# Minibinder design against a bacterial DinB-like domain-containing protein

Target sequence: MSLPLVKHYCDILEITPSMLNTWLIEMPDDVIRQNEGGDTWRPIDIVGHLIHNEETDWLPRIQIIMGSGEDKNFEPFDRMAQFQRFKGFSLVELLNMFSSLRFRNVREIRKLNLTERDLEQEGIHPAFGRVTLRQLLAAYVVHDQTHIYQIARCVSYPLRDEVGPWNDYLKILNQN

Starting binder sequence: MARRVRNQLRVFATFAQHLKEDSRRDMLSAAREFVEQAERKGLTEDEQDAAFDTLWDDLTARLRRER

The predicted pose of the binder on its target:
């Protein structure tokens, strides 16, 4: 029997593919390849980043915490890997990859049948030190939201000079 | 059929719309056949997942081929 908290997090994580697909899949290529100014990421790069997370971050780290091995150190995450890995890929291909990985990864988490005791087990993050599985799962959920917001900034940025008097009102345009 | 697999099929259908007409028809037909088999034969959740992953892998291969 799964914990209500873990079920809730898994339910949220499974929604992200349809949110991104519905939002982005029909957008013009120039929109998904435009950043929010400066040396920032584009929406297509952010989707690539999410793919790399699905392969090398969340589930592998959950598996380290839950595994029988004595070494609980997480491997460092390469935050920039998407730029080489996904060069030449279309957005449709990346969304397809992300959706598949997310569905399979959430399935694996559900199969762990995590208990309250499991949530207090720890791993060693290369930057943060000791972290609990509870914290890791919450971060997994919130990480989607921070990148959804990042994509929203990218979509909003080209209109920054078109909104007239709403400019200072619309907080997404004013990176507080 | 498991509710989560039904939801995943809706996402699958979104990607199928991005295939060329022949592939789209084939993949949507394959999805209908999957649903019929899952319901008629009483597939377990593990069997549904395995069959769905096979269906999705075919979709991915077609999207890559047609890019």
């Amino acid at each position: 029997m799964s914990l209500p908290l873990v079920k809730h997090y898994c339910d949220i994580l499974e929604i992200t593919p349809s949110m991104l697909n519905t939002w982005l899949i029909e957008m013009p290529d120039d929109v998904i390849r435009q950043n929010e100014g400066g040396d920032t990421w584009r929406p297509i790069d952010i989707v690539g980043h999410l793919i790399h997370n699905e392969e090398t971050d969340w589930l592998p780290r959950i598996q380290i915490i839950m595994g029988s091995g004595e070494d609980k150190n997480f491997e460092p995450f390469d935050r920039m890997a998407q730029f080489q890995r996904f060069k030449g890929f279309s957005l449709v291909e990346l969304l397809n990859m992300f959706s598949s990985l997310r569905f399979r990864n959430v399935r694996e988490i559900r199969k762990l049948n995590l208990t309250e005791r499991d949530l207090e087990q720890e791993g060693i993050h290369p930057a943060f030190g000791r972290v609990t599985l509870r914290q890791l799962l919450a971060a997994y959920v919130v990480h989607d939201q921070t990148h959804i917001y990042q994509i929203a900034r990218c979509v909003s940025y080209p209109l920054r000079d078109e909104v007239g008097p709403w400019n200072d009102y619309l907080k997404i345009l004013n990176q507080n | 059929m498991a509710r989560r697999v039904r939801n995943q099929l809706r996402v699958f259908a979104t990607f199928a719309q991005h295939l060329k007409e022949d592939s789209r028809r084939d993949m949507l037909s394959a999805a209908r056949e999957f649903v019929e088999q899952a319901e008629r034969k009483g597939l377990t959740e593990d069997e549904q997942d395995a069959a769905f992953d096979t269906l999705w892998d075919d979709l991915t291969a077609r999207l890559r081929r047609e890019r």

All structures and binding outcomes here are computational predictions, and none has been measured.

## The middle of binder helix 1

Candidate 1 changes the binder's V to Y at position 11 and F to T at position 15. The predicted effect is strongly negative. In the starting design, V11 rests on target F103, while F15 lies against target N21, I25, V92, L95 and N96. The candidate cannot be placed reliably, but crowding at position 11 or lost nonpolar surface at 15 could be responsible.

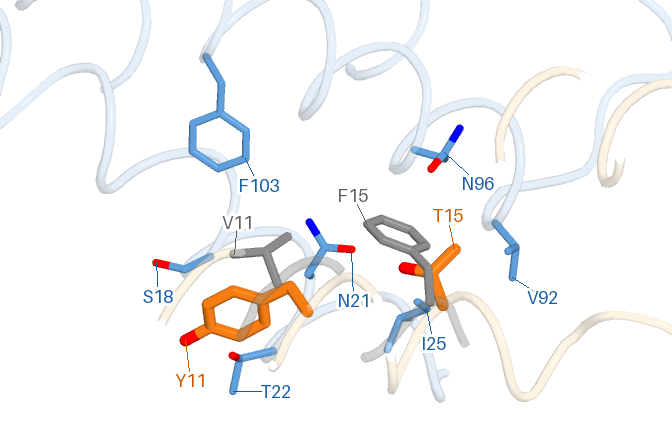
V to Y at 11 and F to T at 15 near target N21, I25 and F103, with old side chains gray, new ones orange and target residues blue. These views use one predicted model apiece and draw its polar contacts as dashes; the text follows the consensus of the predictions, so the two can differ.

Candidate 2 substitutes Q to I at position 8, F to Y at 15, D to A at 53 and R to K at 67. It is expected to be a much weaker binder, and its placement is uncertain. Alanine cannot reproduce D53's salt bridges to target R104 and R107, one possible cost among several.

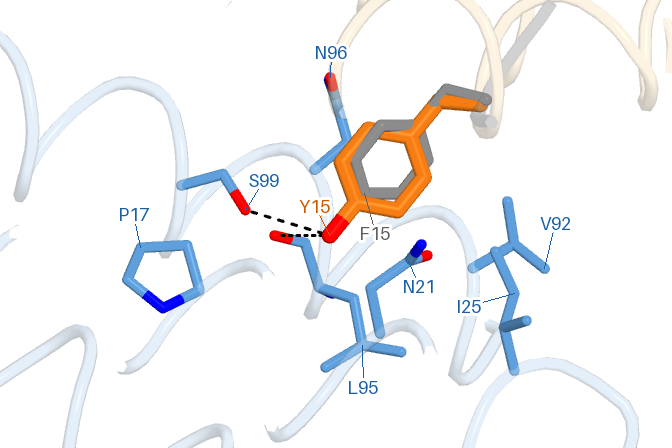
F to Y at 15, with target N21, I25, V92 and N96.

Candidate 3 combines V to D at position 11, F to Y at 15, D to E at 46 and L to D at 59. By the score it is far inferior, with no dependable pose. A charge in place of V11 probably suits target F103's ring poorly.

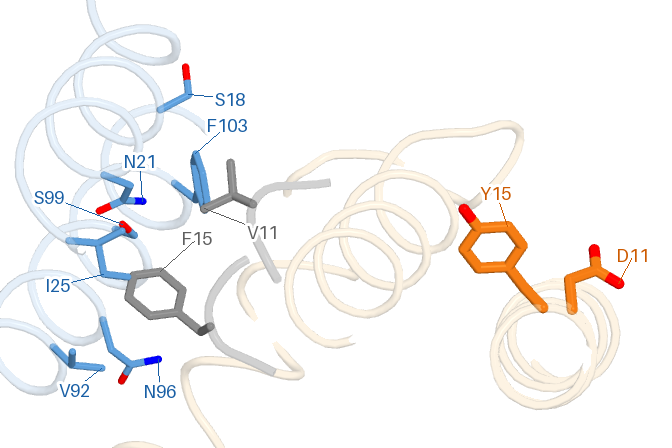
V to D at 11 and F to Y at 15, laid onto the earlier design's pose near target I25 and F103.

Candidate 4 pairs F to Y at position 15 with D to P at 49, and the predicted effect is strongly negative. Y15 keeps most of the phenylalanine's contacts and hydrogen-bonds to target S99, but loses V92. P49 gives up the salt bridge to target R107 and may distort helix 3, so tyrosine cannot be blamed alone. The starting design remains the best design so far.

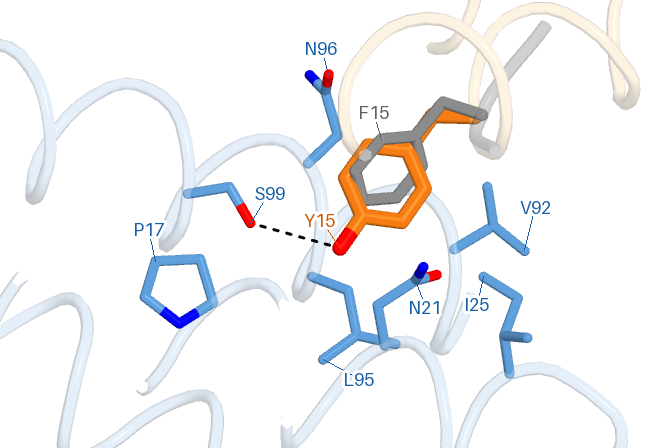
F to Y at 15, with target I25, V92 and S99.

## Helix 1 along target E14, F103 and N21

Candidate 5 changes N to R at position 7 and Q to V at 8. It is expected to be a stronger binder and becomes the best design so far. N7 had no stable partner, whereas the longer, positive R7 forms a salt bridge with target E14. V8 lies on target F103 as Q8 did. Binder D49 also gains a salt bridge to target K111, while H18 loses its hydrogen bond to target E26. The added reach at position 7 is a plausible, though not isolated, cause of the gain.

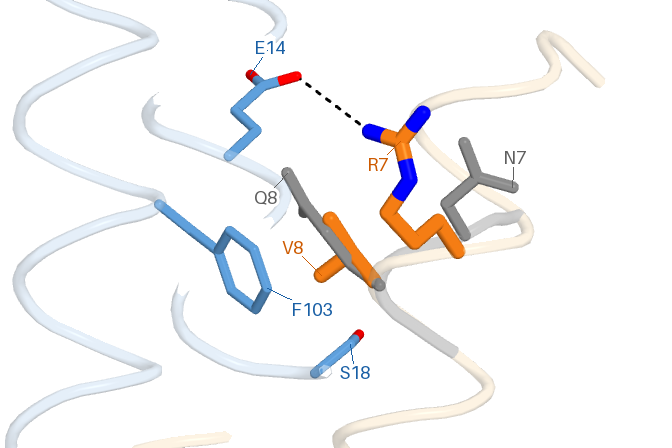
N to R at 7 and Q to V at 8, with target E14, S18 and F103.

Candidate 6 reverts V to Q at position 8 and changes F to I at 15. Superior by the score, it takes over as the best design so far. Q8 still meets target F103, and I15 retains only target N21 and N96 from the phenylalanine's patch. Meanwhile, binder R7 settles against target E14 and I15, and binder V11 reaches target P17. The smaller side chain may let helix 1 seat better, outweighing lost salt bridges to target K111 and E93.

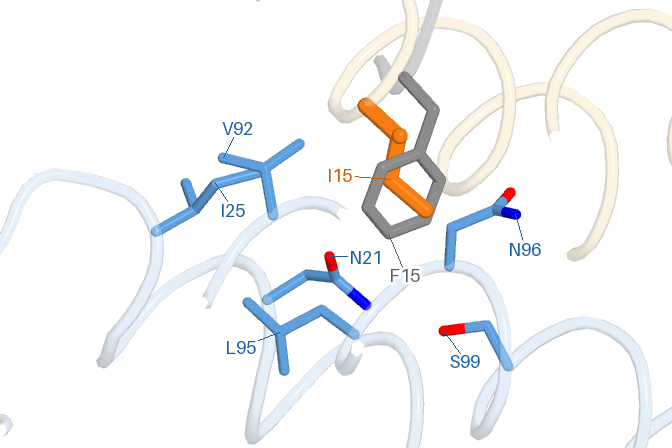
F to I at 15, with target N21, I25 and N96.

## Helix 3 and target R104 and R107

Candidate 7 substitutes D to Q at position 49 and D to W at 53, with a large negative predicted effect. Q49 still lies against target R107, and W53 against target F103 and R104, but the aspartates' salt bridges to R104 and R107 are gone. Binder D46 picks up R107, apparently without compensating. This basic patch seems to favor negative charge over added bulk.

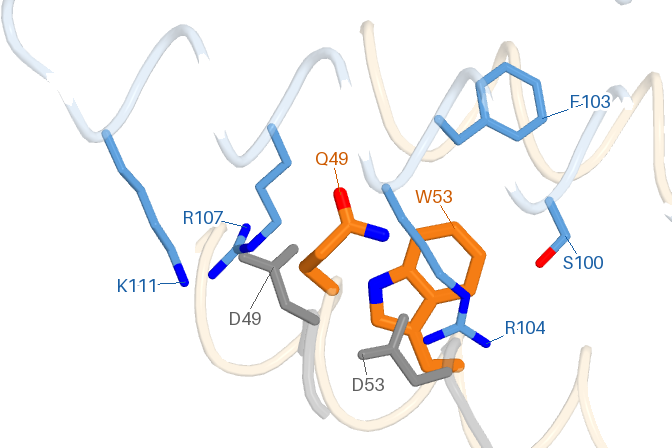
D to Q at 49 and D to W at 53, with target F103, R104 and R107.

Candidate 8 makes R to K at position 7, D to L at 53, W to Y at 56 and L to E at 59. It is far inferior by the score and finds no reliable placement. The substitutions remove D53's charge, shrink the ring covering target S99, S100 and F103, and put an acid where L59 met target N96. Any of these could contribute.

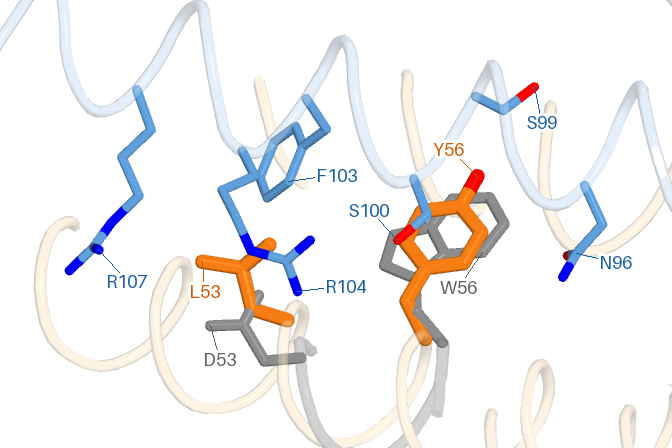
D to L at 53 and W to Y at 56, with target S100, F103, R104 and R107.

## The first turns of helix 1

Candidate 9 changes R to K at position 4, R to I at 7, T to G at 14 and L to V at 63. It is expected to be a weaker binder. I7 still touches target E14 and F103 but cannot form a salt bridge. K4 only grazes target E14, G14 nearly loses target I25, and V63 no longer reaches target N96. Thinner packing and glycine's poor helix propensity may outweigh binder R3's new salt bridge to target D11.

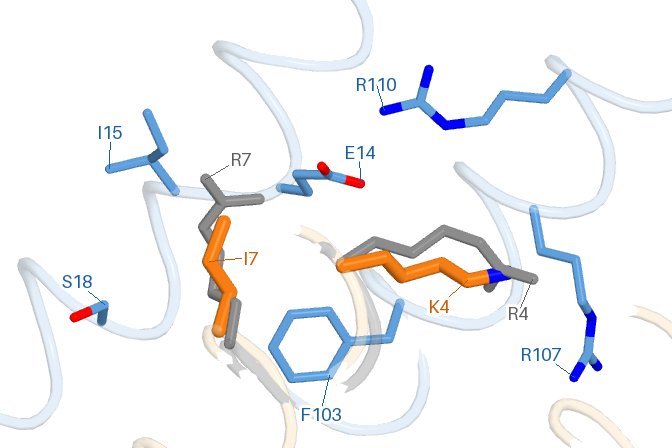
R to K at 4 and R to I at 7, with target E14, I15 and F103.

Candidate 10 pairs V to E at position 11 with R to H at 67. The predicted effect is strongly negative, and the pose is uncertain. V11 sat among target P17, S18 and F103, a largely nonpolar site where burying an acid is probably costly. Histidine is also shorter than arginine and mostly neutral, a poor replacement in R67's salt bridge to target E93.

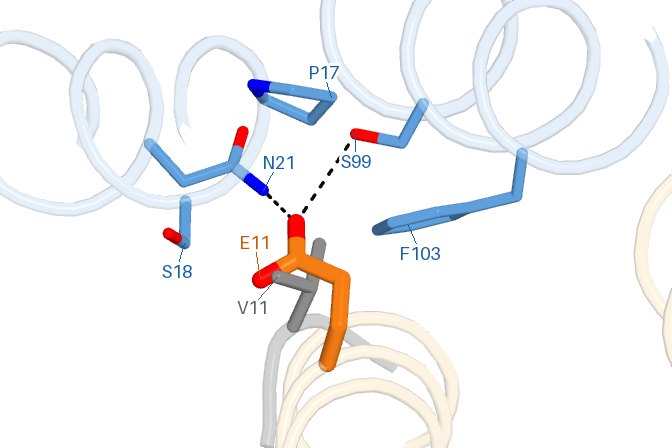
V to E at 11, with target P17, S18 and F103.

Candidate 11 substitutes A to T at position 2, R to S at 4, V to I at 11 and F to I at 52. The predicted effect is positive, making it the best design so far. I11 keeps valine's partners, target P17, S18 and F103, and may fill that space better. S4 hydrogen-bonds to target E14, which R4 merely lay against, and removes a positive charge from near the target's arginines. T2 stays clear of the target and I52 only brushes R107. Binder R7 loses some packing but keeps its salt bridge. No single substitution can take the credit.

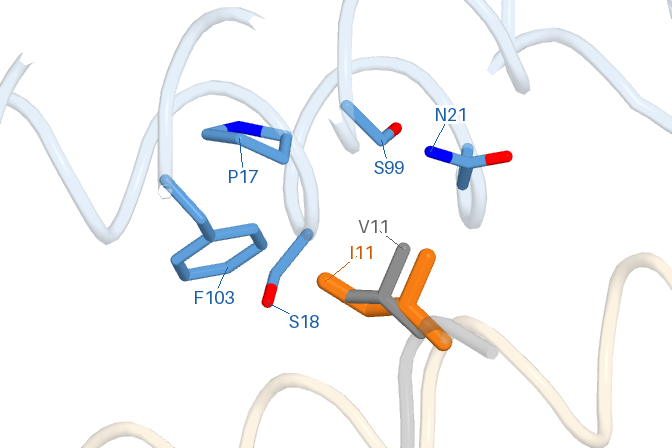
V to I at 11, with target P17, S18 and F103.

Candidate 12 changes S to Q at position 4 and R to K at 7. The predicted effect is about neutral, and neither substitution is kept. Both the hydrogen bond and the salt bridge to target E14 disappear, while K7 stays on target F103. Those polar links therefore look dispensable here.

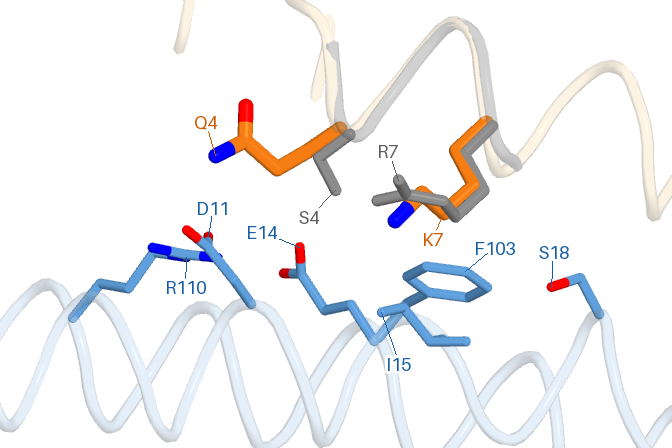
S to Q at 4 and R to K at 7, with target E14, F103 and R110.

## Across helices 1 and 3

Candidate 13 combines H to R at position 18, D to A at 26, D to R at 49 and W to R at 56. It is expected to bind far more weakly. W56 covered target N96, S99, S100 and F103, but R56 meets only S100. R49 replaces attraction to target R107 with a like charge. R18 trades a hydrogen bond to target E26 for one to the backbone of target I25, and position 26 stays out of contact. The helix 3 changes are the likelier causes.

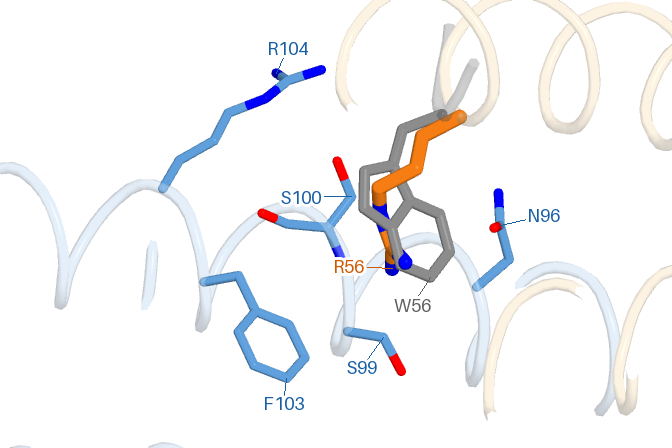
W to R at 56, with target N96, S99, S100 and F103.

Candidate 14 changes I to S at position 15 and D to P at 49, and is far inferior by the score. Serine only skims target N21 and N96, where isoleucine packed, suggesting that position 15 can become too small or polar. P49 touches target R107 without a salt bridge and again may strain the helix.

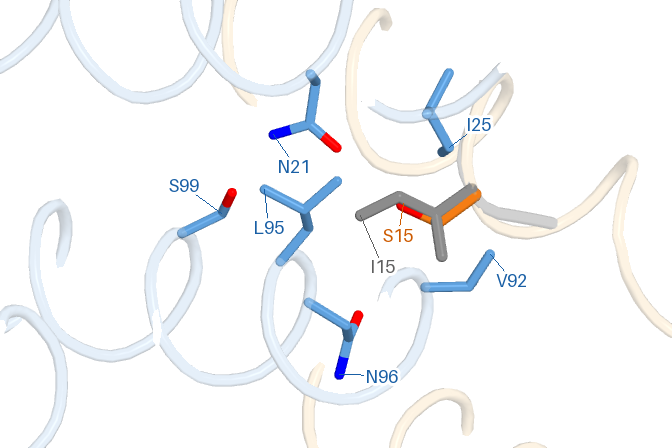
I to S at 15, with target N21, I25, V92 and N96.

Candidate 15 makes R to K at position 7 and D to E at 49. Its expected binding is essentially unchanged, so it is not carried forward. K7 again keeps target F103 and loses E14. E49 still lies against target R107 but shifts its salt bridge to K111, which suggests that either acid can serve.

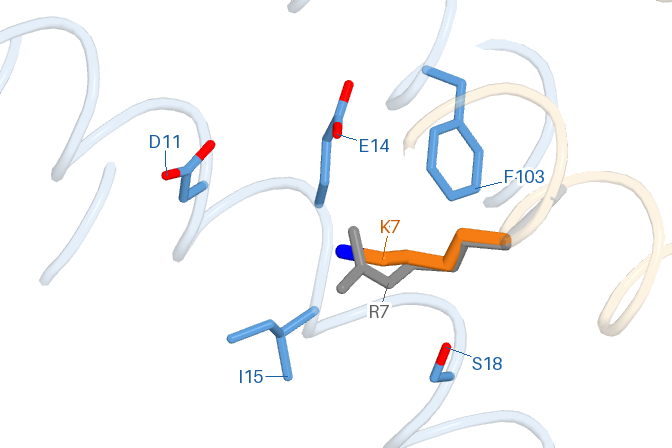
R to K at 7, with target E14 and F103.

## The whole interface

The best design overall is candidate 11. It has a confidently modelled interface and is expected to be a much stronger binder than the start, from which it differs by T2, S4, R7, I11, I15 and I52.

Final binder sequence: MTRSVRRQLRIFATIAQHLKEDSRRDMLSAAREFVEQAERKGLTEDEQDAAIDTLWDDLTARLRRER

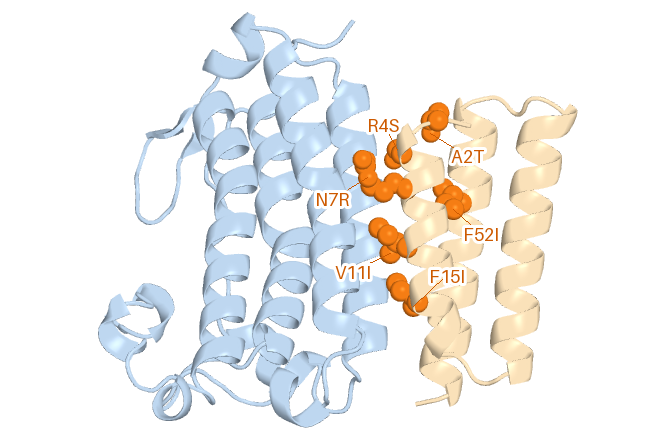
The final complex, with the target pale blue, the binder pale orange and side chains that differ from the start as orange spheres.

Most substitutions come in groups, so preferences at individual positions are inferences. On binder helix 1, the predictions favor a branched nonpolar side chain at position 11, against target P17, S18 and F103, and isoleucine at 15, against target N21 and N96. Position 7 accepts R or K lying on target F103, and position 4 tolerates S or Q. T14 and H18 cover target I25.

On helix 3, they favor W56 across target N96 to F103, with acids at 49 and 53 facing the basic patch of target R104, R107 and K111. The final design also retains binder D57 on target R104, L59, T60 and L63 around target N96, and R67 paired with target E93.

The predictions argue against acids or tyrosine at binder position 11, and against tyrosine or small polar residues at 15. They also disfavor proline or arginine at 49, loss of the charge at 53, and replacement of W56.